Interviewer: The target is a PTS EIIA type-2 domain-containing protein from Succinivibrionaceae: MKILPKTLILSPLFCFSKKRLFEEIAETASQELSIPQEKLIKSLDNREKLGSTILFDGIALPHAAINSEENKSCAILSILNKPISFNSIDATPQHIDIAFAFFISKDQKYSDVEMMLKKLSQILSSSDLLNAMRLARNEINKLNQIINKIDDMLSKEDPKPDTEEQGIDEKSIEE

The starting nanobody, numbered sequentially rather than by an antibody scheme, is: EVQLVESGGGVVQPGGSLRLSCVASRIDVSEISLAWYRQTPGNQRDWLATIKSSGTINYADSVKGRFTVSRDNAKNTVYLQMNSLRPEDTALYYCRDTLFGYWGQGTLVTVSS

Backbone model:
Amino acid sequence: MKILPKTLILSPLFCFSKKRLFEEIAETASQELSIPQEKLIKSLDNREKLGSTILFDGIALPHAAINSEENKSCAILSILNKPISFNSIDATPQHIDIAFAFFISKDQKYSDVEMMLKKLSQILSSSDLLNAMRLARNEINKLNQIINKIDDMLSKEDPKPDTEEQGIDEKSIEE
Amino acid sequence: EVQLVESGGGVVQPGGSLRLSCVASRIDVSEISLAWYRQTPGNQRDWLATIKSSGTINYADSVKGRFTVSRDNAKNTVYLQMNSLRPEDTALYYCRDTLFGYWGQGTLVTVSS
Repeated sequence: MKILPKTLILSPLFCFSKKRLFEEIAETASQELSIPQEKLIKSLDNREKLGSTILFDGIALPHAAINSEENKSCAILSILNKPISFNSIDATPQHIDIAFAFFISKDQKYSDVEMMLKKLSQILSSSDLLNAMRLARNEINKLNQIINKIDDMLSKEDPKPDTEEQGIDEKSIEE
Repeated sequence: EVQLVESGGGVVQPGGSLRLSCVASRIDVSEISLAWYRQTPGNQRDWLATIKSSGTINYADSVKGRFTVSRDNAKNTVYLQMNSLRPEDTALYYCRDTLFGYWGQGTLVTVSS
């Protein structure tokens, strides 16, 4: 991995609430990072208090800074069997079926993490990748290939749109 | 810190139109996803639409066909064109950076005769 931290996969994930989702994510990250699960849950919850990490198209990017040994970071890609309500303090809930969570060492510059998340959001704005993850829910080798493709795209620069755009109904766009 | 400033709210009669603006600073609207929300007193903010960095947009069913989002990258601005306004559209309207969760201060839209 060039840009993404070590990425662990929870797919298919059977959970029915944001609380249970964060418990599953934190349990997996706890084993990787050697940090108590409760601290990881709290770190995600503290970030959510600043505003929901829901992004678009049924994906959220939960993330938190952590104190880890050897400056370890990890990501957890969770693909749910069915969508859940992603409860938020600042807005009515929206539904998600994908969570791409990040536990980032506090020794990393925040500006570098911010840039990685920004580029990831740009990459994921393509409906093809999120749909490909959903289709590959039971196929861990394909999910790993998608993660590697995302990592490769993160290492490259994308051109910006520079014209005013009218809204396009999501249904009219091939996914 | 990212700043988002909404404008263009006002008083309009039912059936009328308004265009809201969300001007961003210290963040490039072409590189992020921005969402429009609205809030009535005593309620949480309701999601209306999200424009993604790619330029594609999702709308809530309650506004689909009446509201249109557009983006002007040169002005670092996202617009909400609201047509066929109803009294139920009376609310404080916000834009939000979906990635980092920054909110503007809001602009008030009142639809009444």

Designer: Every structure and outcome here comes from computed predictions, not from measurements.

Interviewer: If the binder carried F100L, would its binding to the target get stronger?

Designer: No, it is predicted to weaken instead. Phe100 in the binder's CDR3 rests against target Glu114. Leucine keeps that contact, and the backbone of binder Leu99 even gains a hydrogen bond to target Arg47, so the contacts don't explain the loss. Perhaps the broad ring covers this surface better. Phe100 stays.

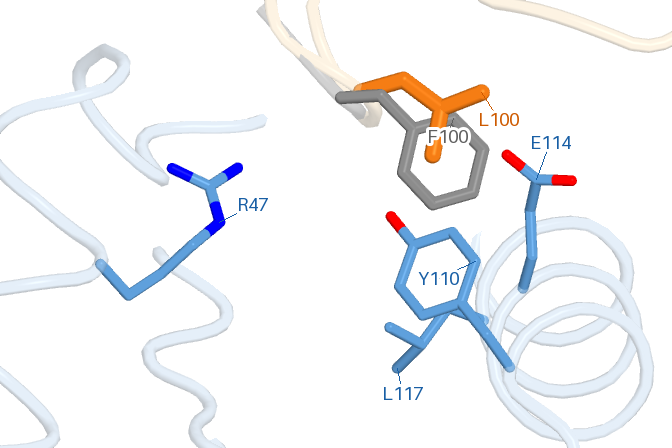
F100L, with the old side chain in gray, the new one in orange, and target Arg47, Tyr110, Glu114 and Leu117 in blue. Throughout, dashed lines are the polar contacts of just the one model drawn; only those that persist from model to model count as bonds in the text.

Interviewer: Does the I32V+S54R+F100D variant bind more tightly than the starting design?

Designer: No, far less tightly in the predictions. Originally, CDR1 Ile32 leans on target Lys118, CDR2 Ser54 grazes target Ser125, and Phe100 meets target Glu114. The variant cannot be placed reliably on the target and is dropped. Aspartate near Glu114 could bring charge repulsion, but no substitution can be singled out.

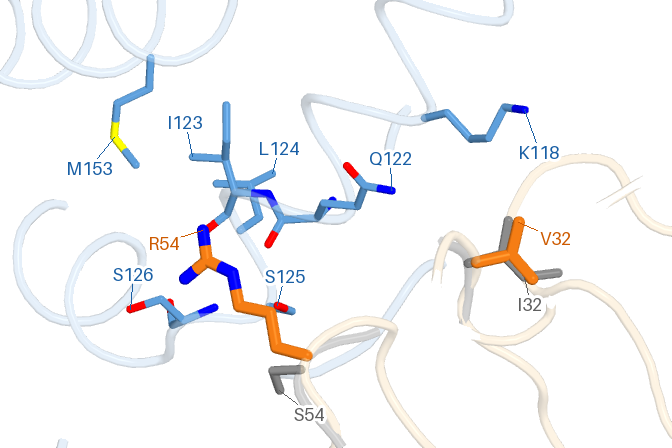
S54R and I32V, overlaid on the earlier design's pose, with target Lys118, Gln122, Ser125 and Ser126.

Interviewer: Is T98Y expected to increase the binder's affinity?

Designer: No, a large decrease is expected. Thr98 in CDR3 lightly brushes target Ser52, Ile54 and Leu55. With tyrosine, no trustworthy binding arrangement emerges, possibly because there is too little room for a ring. Threonine is kept.

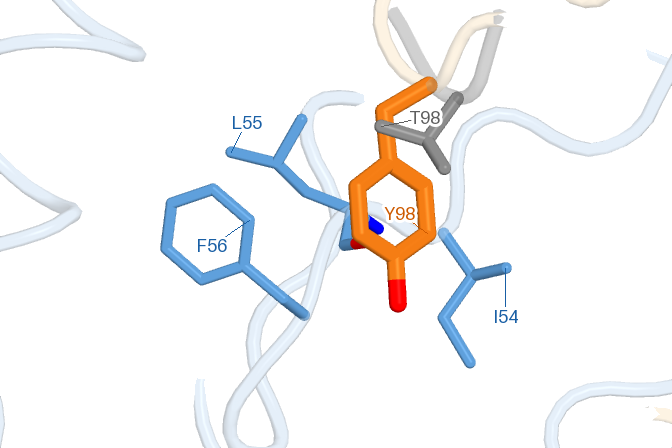
T98Y, overlaid on the earlier design's pose, with target Ile54, Leu55 and Phe56.

Interviewer: In what direction, if any, would L99I move binding?

Designer: Predicted binding stays about where it is. Leu99 in CDR3 nestles among target Leu55, Leu117, Lys118 and Ser121. Isoleucine keeps all but Lys118, while the binder shifts and its Ser54 backbone gains a hydrogen bond to target Ser125. The site seems to accept another hydrophobic side chain of the same size, but with no advantage, leucine remains.

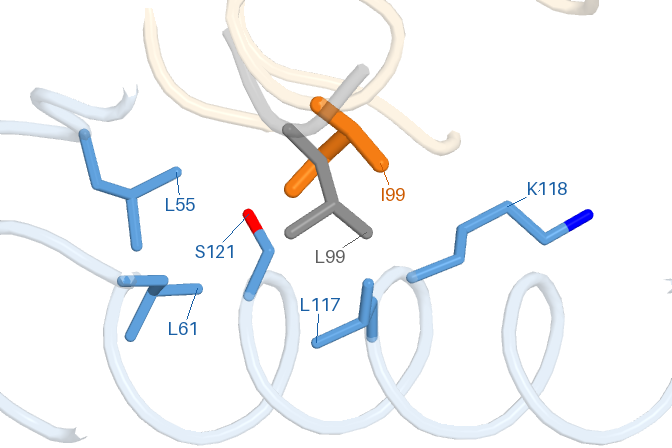
L99I among target Leu55, Leu61, Leu117, Lys118 and Ser121.

Interviewer: If the binder carried R96K, would binding get stronger?

Designer: Yes, it is predicted to get stronger. Arg96 in CDR3 forms a salt bridge with target Asp90 and a hydrogen bond to the backbone of target Ser52. Lysine keeps only the salt bridge, but the binder repositions and its Thr98 gains a hydrogen bond to the backbone of target Leu55. The slimmer positive group may let the loop settle better. This becomes the best design so far.

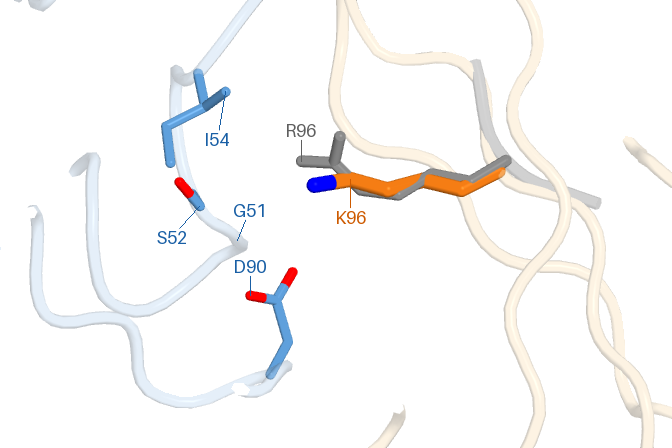
R96K beside target Gly51, Ser52, Ile54 and Asp90.

Interviewer: Does adding E31Y+S54L+T56F make that design bind more tightly?

Designer: No, the modelled binding is far weaker. Beforehand, CDR1 Glu31 makes a salt bridge with target Lys118, and its backbone hydrogen-bonds to target Gln122. In CDR2, Ser54 now hydrogen-bonds to target Ser125 and lies against it and Ser126, while Thr56 has no stable contact. The variant has no dependable pose and is discarded. Losing polar partners is a plausible cause, though the substitutions cannot be separated.

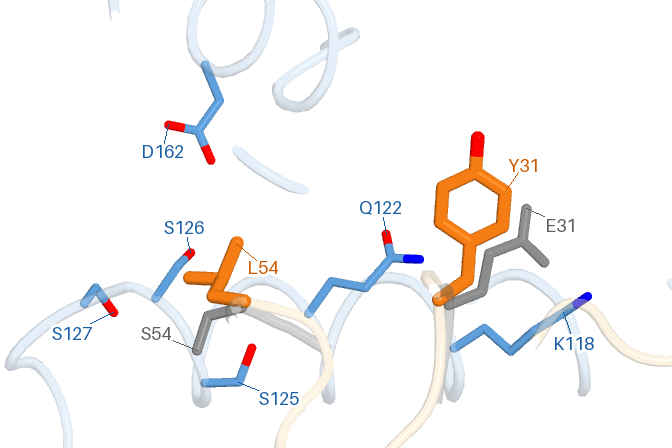
E31Y and S54L, overlaid on the earlier design's pose, with target Lys118, Gln122, Ser125 and Ser126.

Interviewer: Is I57V expected to increase affinity?

Designer: Yes, an increase is expected. Neither isoleucine nor the smaller valine at this CDR2 position holds a lasting contact with the target. Elsewhere, binder Glu31 gains packing against target Lys118, so the effect may be indirect, though the contacts don't show how. Val57 joins Lys96 in the best design so far.

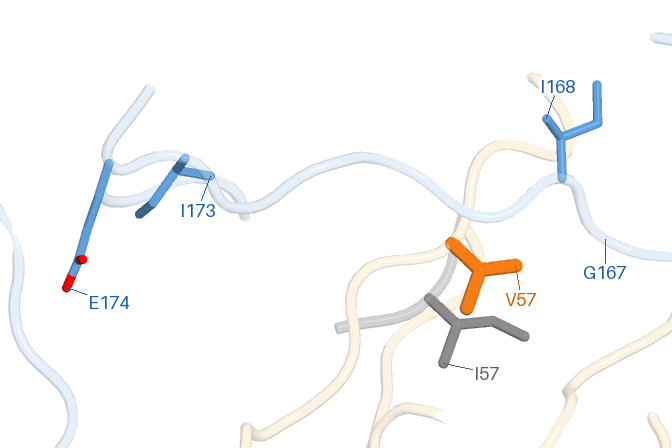
I57V with target Gly167, Ile168, Ile173 and Glu174.

Interviewer: Which way, if any, would N58Y move binding?

Designer: Sharply downward, according to the prediction. Asn58 in CDR2 only skims target Asp57, and tyrosine does no more. The binder's Leu99 backbone gains a hydrogen bond to target Arg47, but its Lys52 loses packing against target Asp57, its Thr98 loses the bond to target Leu55, and its Leu99 leaves target Ser121. The bulky ring may disturb the wider fit, and it is not kept.

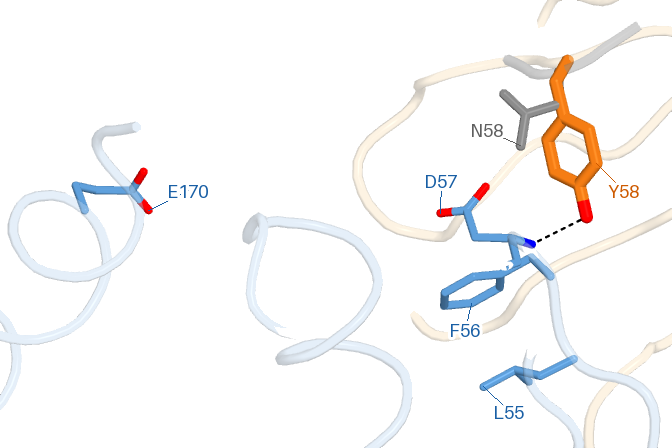
N58Y with target Leu55, Phe56, Asp57 and Glu170.

Interviewer: If the binder carried I27L+S33H+S54N, would binding get stronger?

Designer: Yes, the computed binding strengthens. In CDR1, position 27 has no persistent target contact before or after. Binder Ser33 touches target Phe56; histidine keeps that contact and also reaches target Ser121, packing against it and forming a hydrogen bond. Binder Asn54, like serine, touches target Ser125 and bonds to its backbone, but gives up Ser126. The pose adjusts, and binder Lys52 also bonds to the Ser125 backbone.

Histidine's polar ring plausibly suits a spot between an aromatic residue and a serine, but the credit belongs to the group. All three substitutions carry forward.

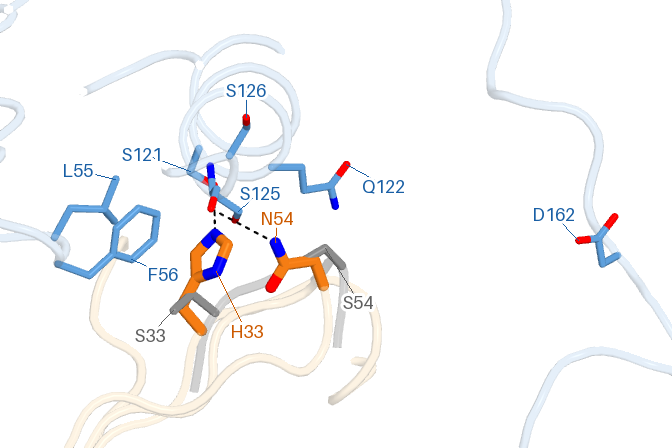
S33H and S54N with target Phe56, Ser121, Ser125 and Ser126.

Interviewer: Does the F100V variant bind more tightly than the best design so far?

Designer: No, it is predicted to bind far less tightly. Valine loses the ring's contact with target Glu114 and only grazes target Arg47, while binder Thr98 stops packing against target Leu55. Together with F100L, this suggests that smaller aliphatic side chains cannot replace the ring's surface. Phe100 stays.

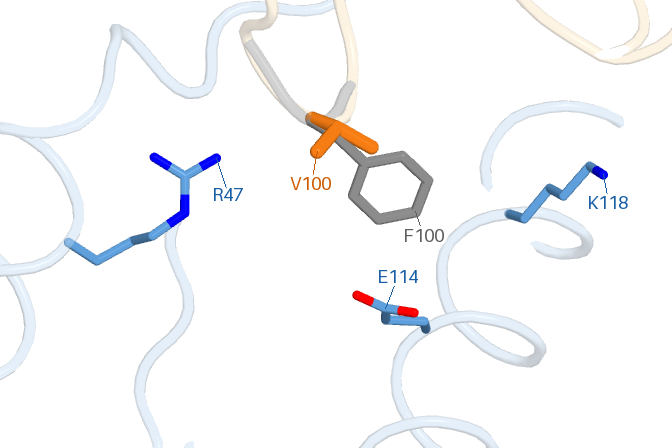
F100V with target Arg47, Glu114 and Lys118.

Interviewer: Is E31R+N58Y+L99T expected to raise affinity?

Designer: No, a steep fall is expected. Binder Glu31 pairs with target Lys118, binder Asn58 now hydrogen-bonds to target Asp57, and binder Leu99 sits against target Leu55 and Leu117. The variant finds no convincing placement and is set aside. Charge reversal, added bulk and lost hydrophobic surface could each contribute, and N58Y is already unfavorable alone in an earlier design.

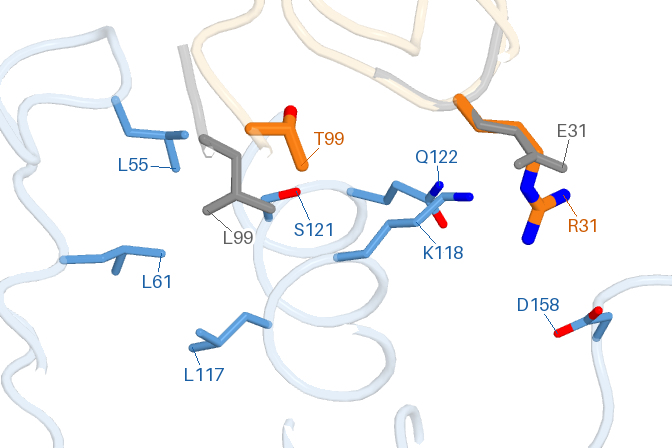
L99T and E31R, overlaid on the earlier design's pose, with target Leu55, Leu117, Lys118 and Gln122.

Interviewer: In what direction, if any, would L99R move binding?

Designer: Far downward in the predictions. Leucine's contacts with target Leu55, Leu117, Lys118 and Ser121 give way to a complex too uncertain to interpret. A long, positive side chain probably fits poorly between leucines and beside a lysine. Leu99 is retained.

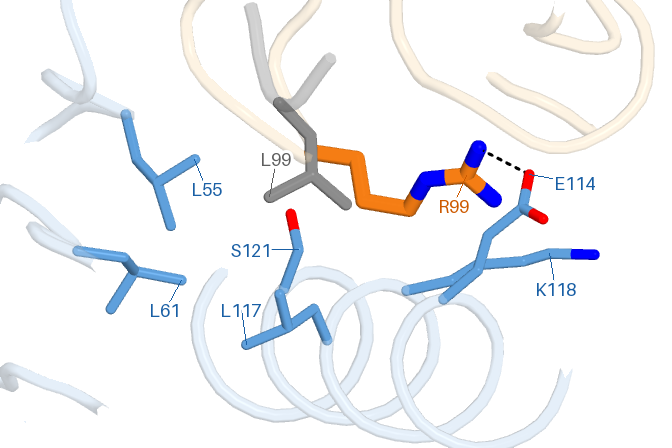
L99R with target Leu55, Glu114, Leu117, Lys118 and Ser121.

Interviewer: If the binder carried T50S+S53V+L99R, would binding get stronger?

Designer: No, it is predicted to weaken greatly. In CDR2, Thr50 brushes target Phe56, and Ser53 hydrogen-bonds to target Ser125, which a valine side chain cannot do. Binder Leu99 is again replaced at its hydrophobic site. The variant has no reliable pose and is dropped. Since L99R alone does similar damage, this says little about the other two substitutions.

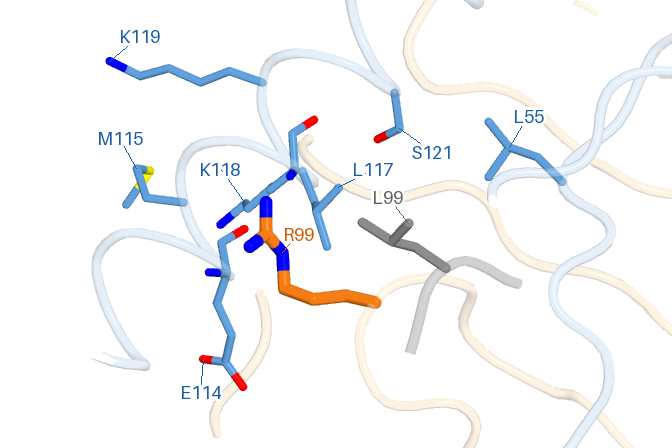
L99R, overlaid on the earlier design's pose, with target Leu55, Leu117, Lys118 and Ser121.

Interviewer: Does the N54T variant bind more tightly than the best design so far?

Designer: No, less tightly, as modelled. Threonine touches target Ser125 and Ser126 but lacks asparagine's hydrogen bond to the Ser125 backbone. Serine can also make that bond, which seems to matter more here than extra packing. Asn54 stays.

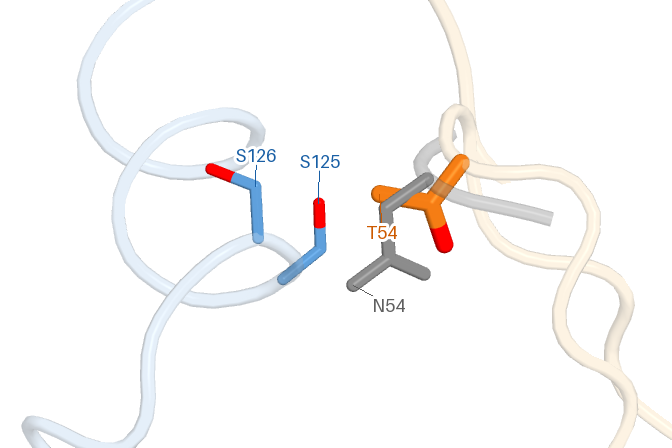
N54T beside target Ser125 and Ser126.

Interviewer: Is N58Q expected to increase affinity?

Designer: No, essentially no change is expected. Binder Asn58 hydrogen-bonds to target Asp57, while the longer glutamine bonds to that residue's backbone and rests against it. Either amide appears acceptable, unlike tyrosine, and asparagine remains.

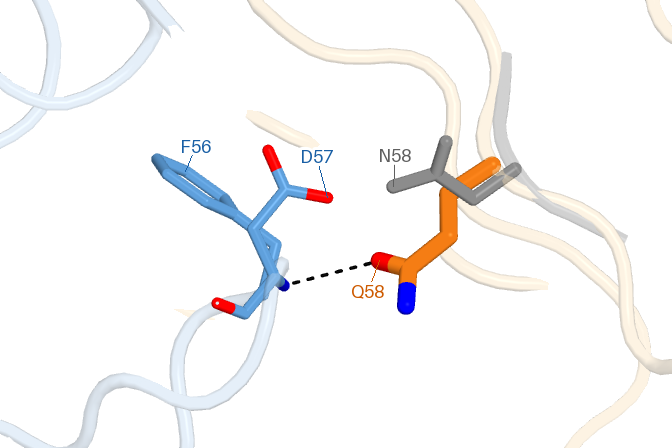
N58Q beside target Phe56 and Asp57.

Interviewer: Which way, if any, would L99Y move binding?

Designer: Predicted binding moves steeply downward. Tyrosine keeps target Leu117 and Lys118 but trades Leu55 and Ser121 for packing against Glu114 and a hydrogen bond to its backbone. The binder shifts: its Glu31 and Thr98 lose packing against target Lys118 and Leu55 respectively, and its framework Gln44 loses a hydrogen bond to the backbone of target Ala91. The ring seems too large for leucine's place and is not kept.

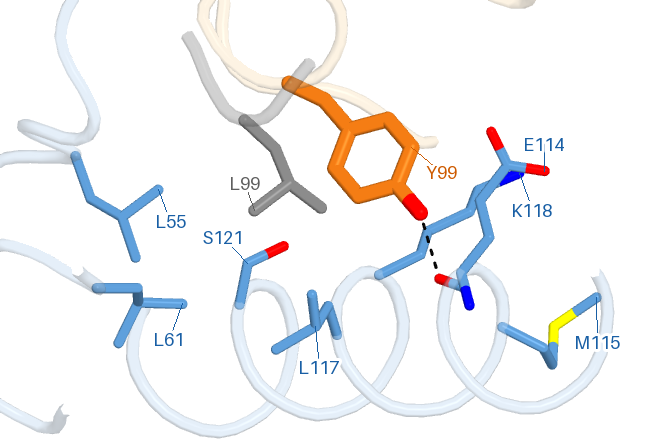
L99Y with target Leu55, Glu114, Leu117, Lys118 and Ser121.

Interviewer: Which design is best overall?

Designer: The one carrying I27L+S33H+S54N+I57V+R96K. Its interface is modelled with confidence, and it is predicted to bind far better than the starting design. Its sequence is: EVQLVESGGGVVQPGGSLRLSCVASRLDVSEIHLAWYRQTPGNQRDWLATIKSNGTVNYADSVKGRFTVSRDNAKNTVYLQMNSLRPEDTALYYCKDTLFGYWGQGTLVTVSS

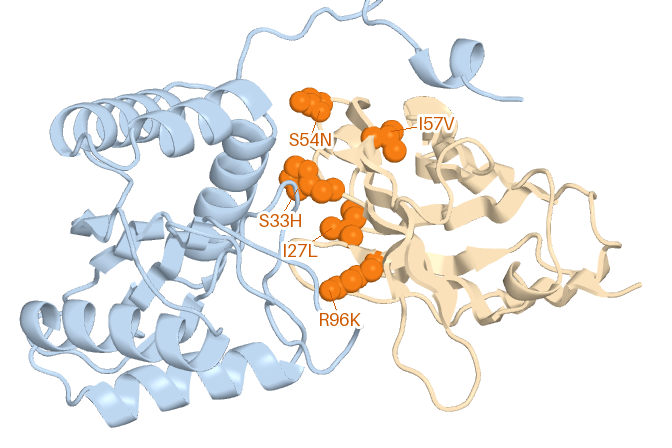
The whole final complex, with the target in pale blue, the binder in pale orange, and side chains that differ from the start as orange spheres.

Interviewer: What does this target want from a binder?

Designer: In CDR3, the predictions favor leucine or isoleucine at 99 against target Leu55 and Leu117, phenylalanine at 100 against target Glu114, compact threonine at 98 beside target Leu55, and lysine over arginine at 96 to pair with target Asp90.

In the other loops they favor polar partners: binder Glu31 for target Lys118, binder Lys52 and an amide at 58 for target Asp57, and hydrogen-bonding side chains at 53 and 54 for target Ser125. Binder His33 spans target Phe56 and Ser121, though its benefit is not isolated, and binder Val57 seems to help indirectly.

The framework also carries the interface, although no design varies these positions. Its Tyr37, Gln44, Arg45, Asp46, Trp47 and Trp103 meet the target loop from Ser88 to Gln94 through packing and hydrogen bonds.

The predictions disfavor tyrosine at binder positions 58, 98 or 99, arginine at 99, smaller aliphatic residues at 100, and threonine at 54.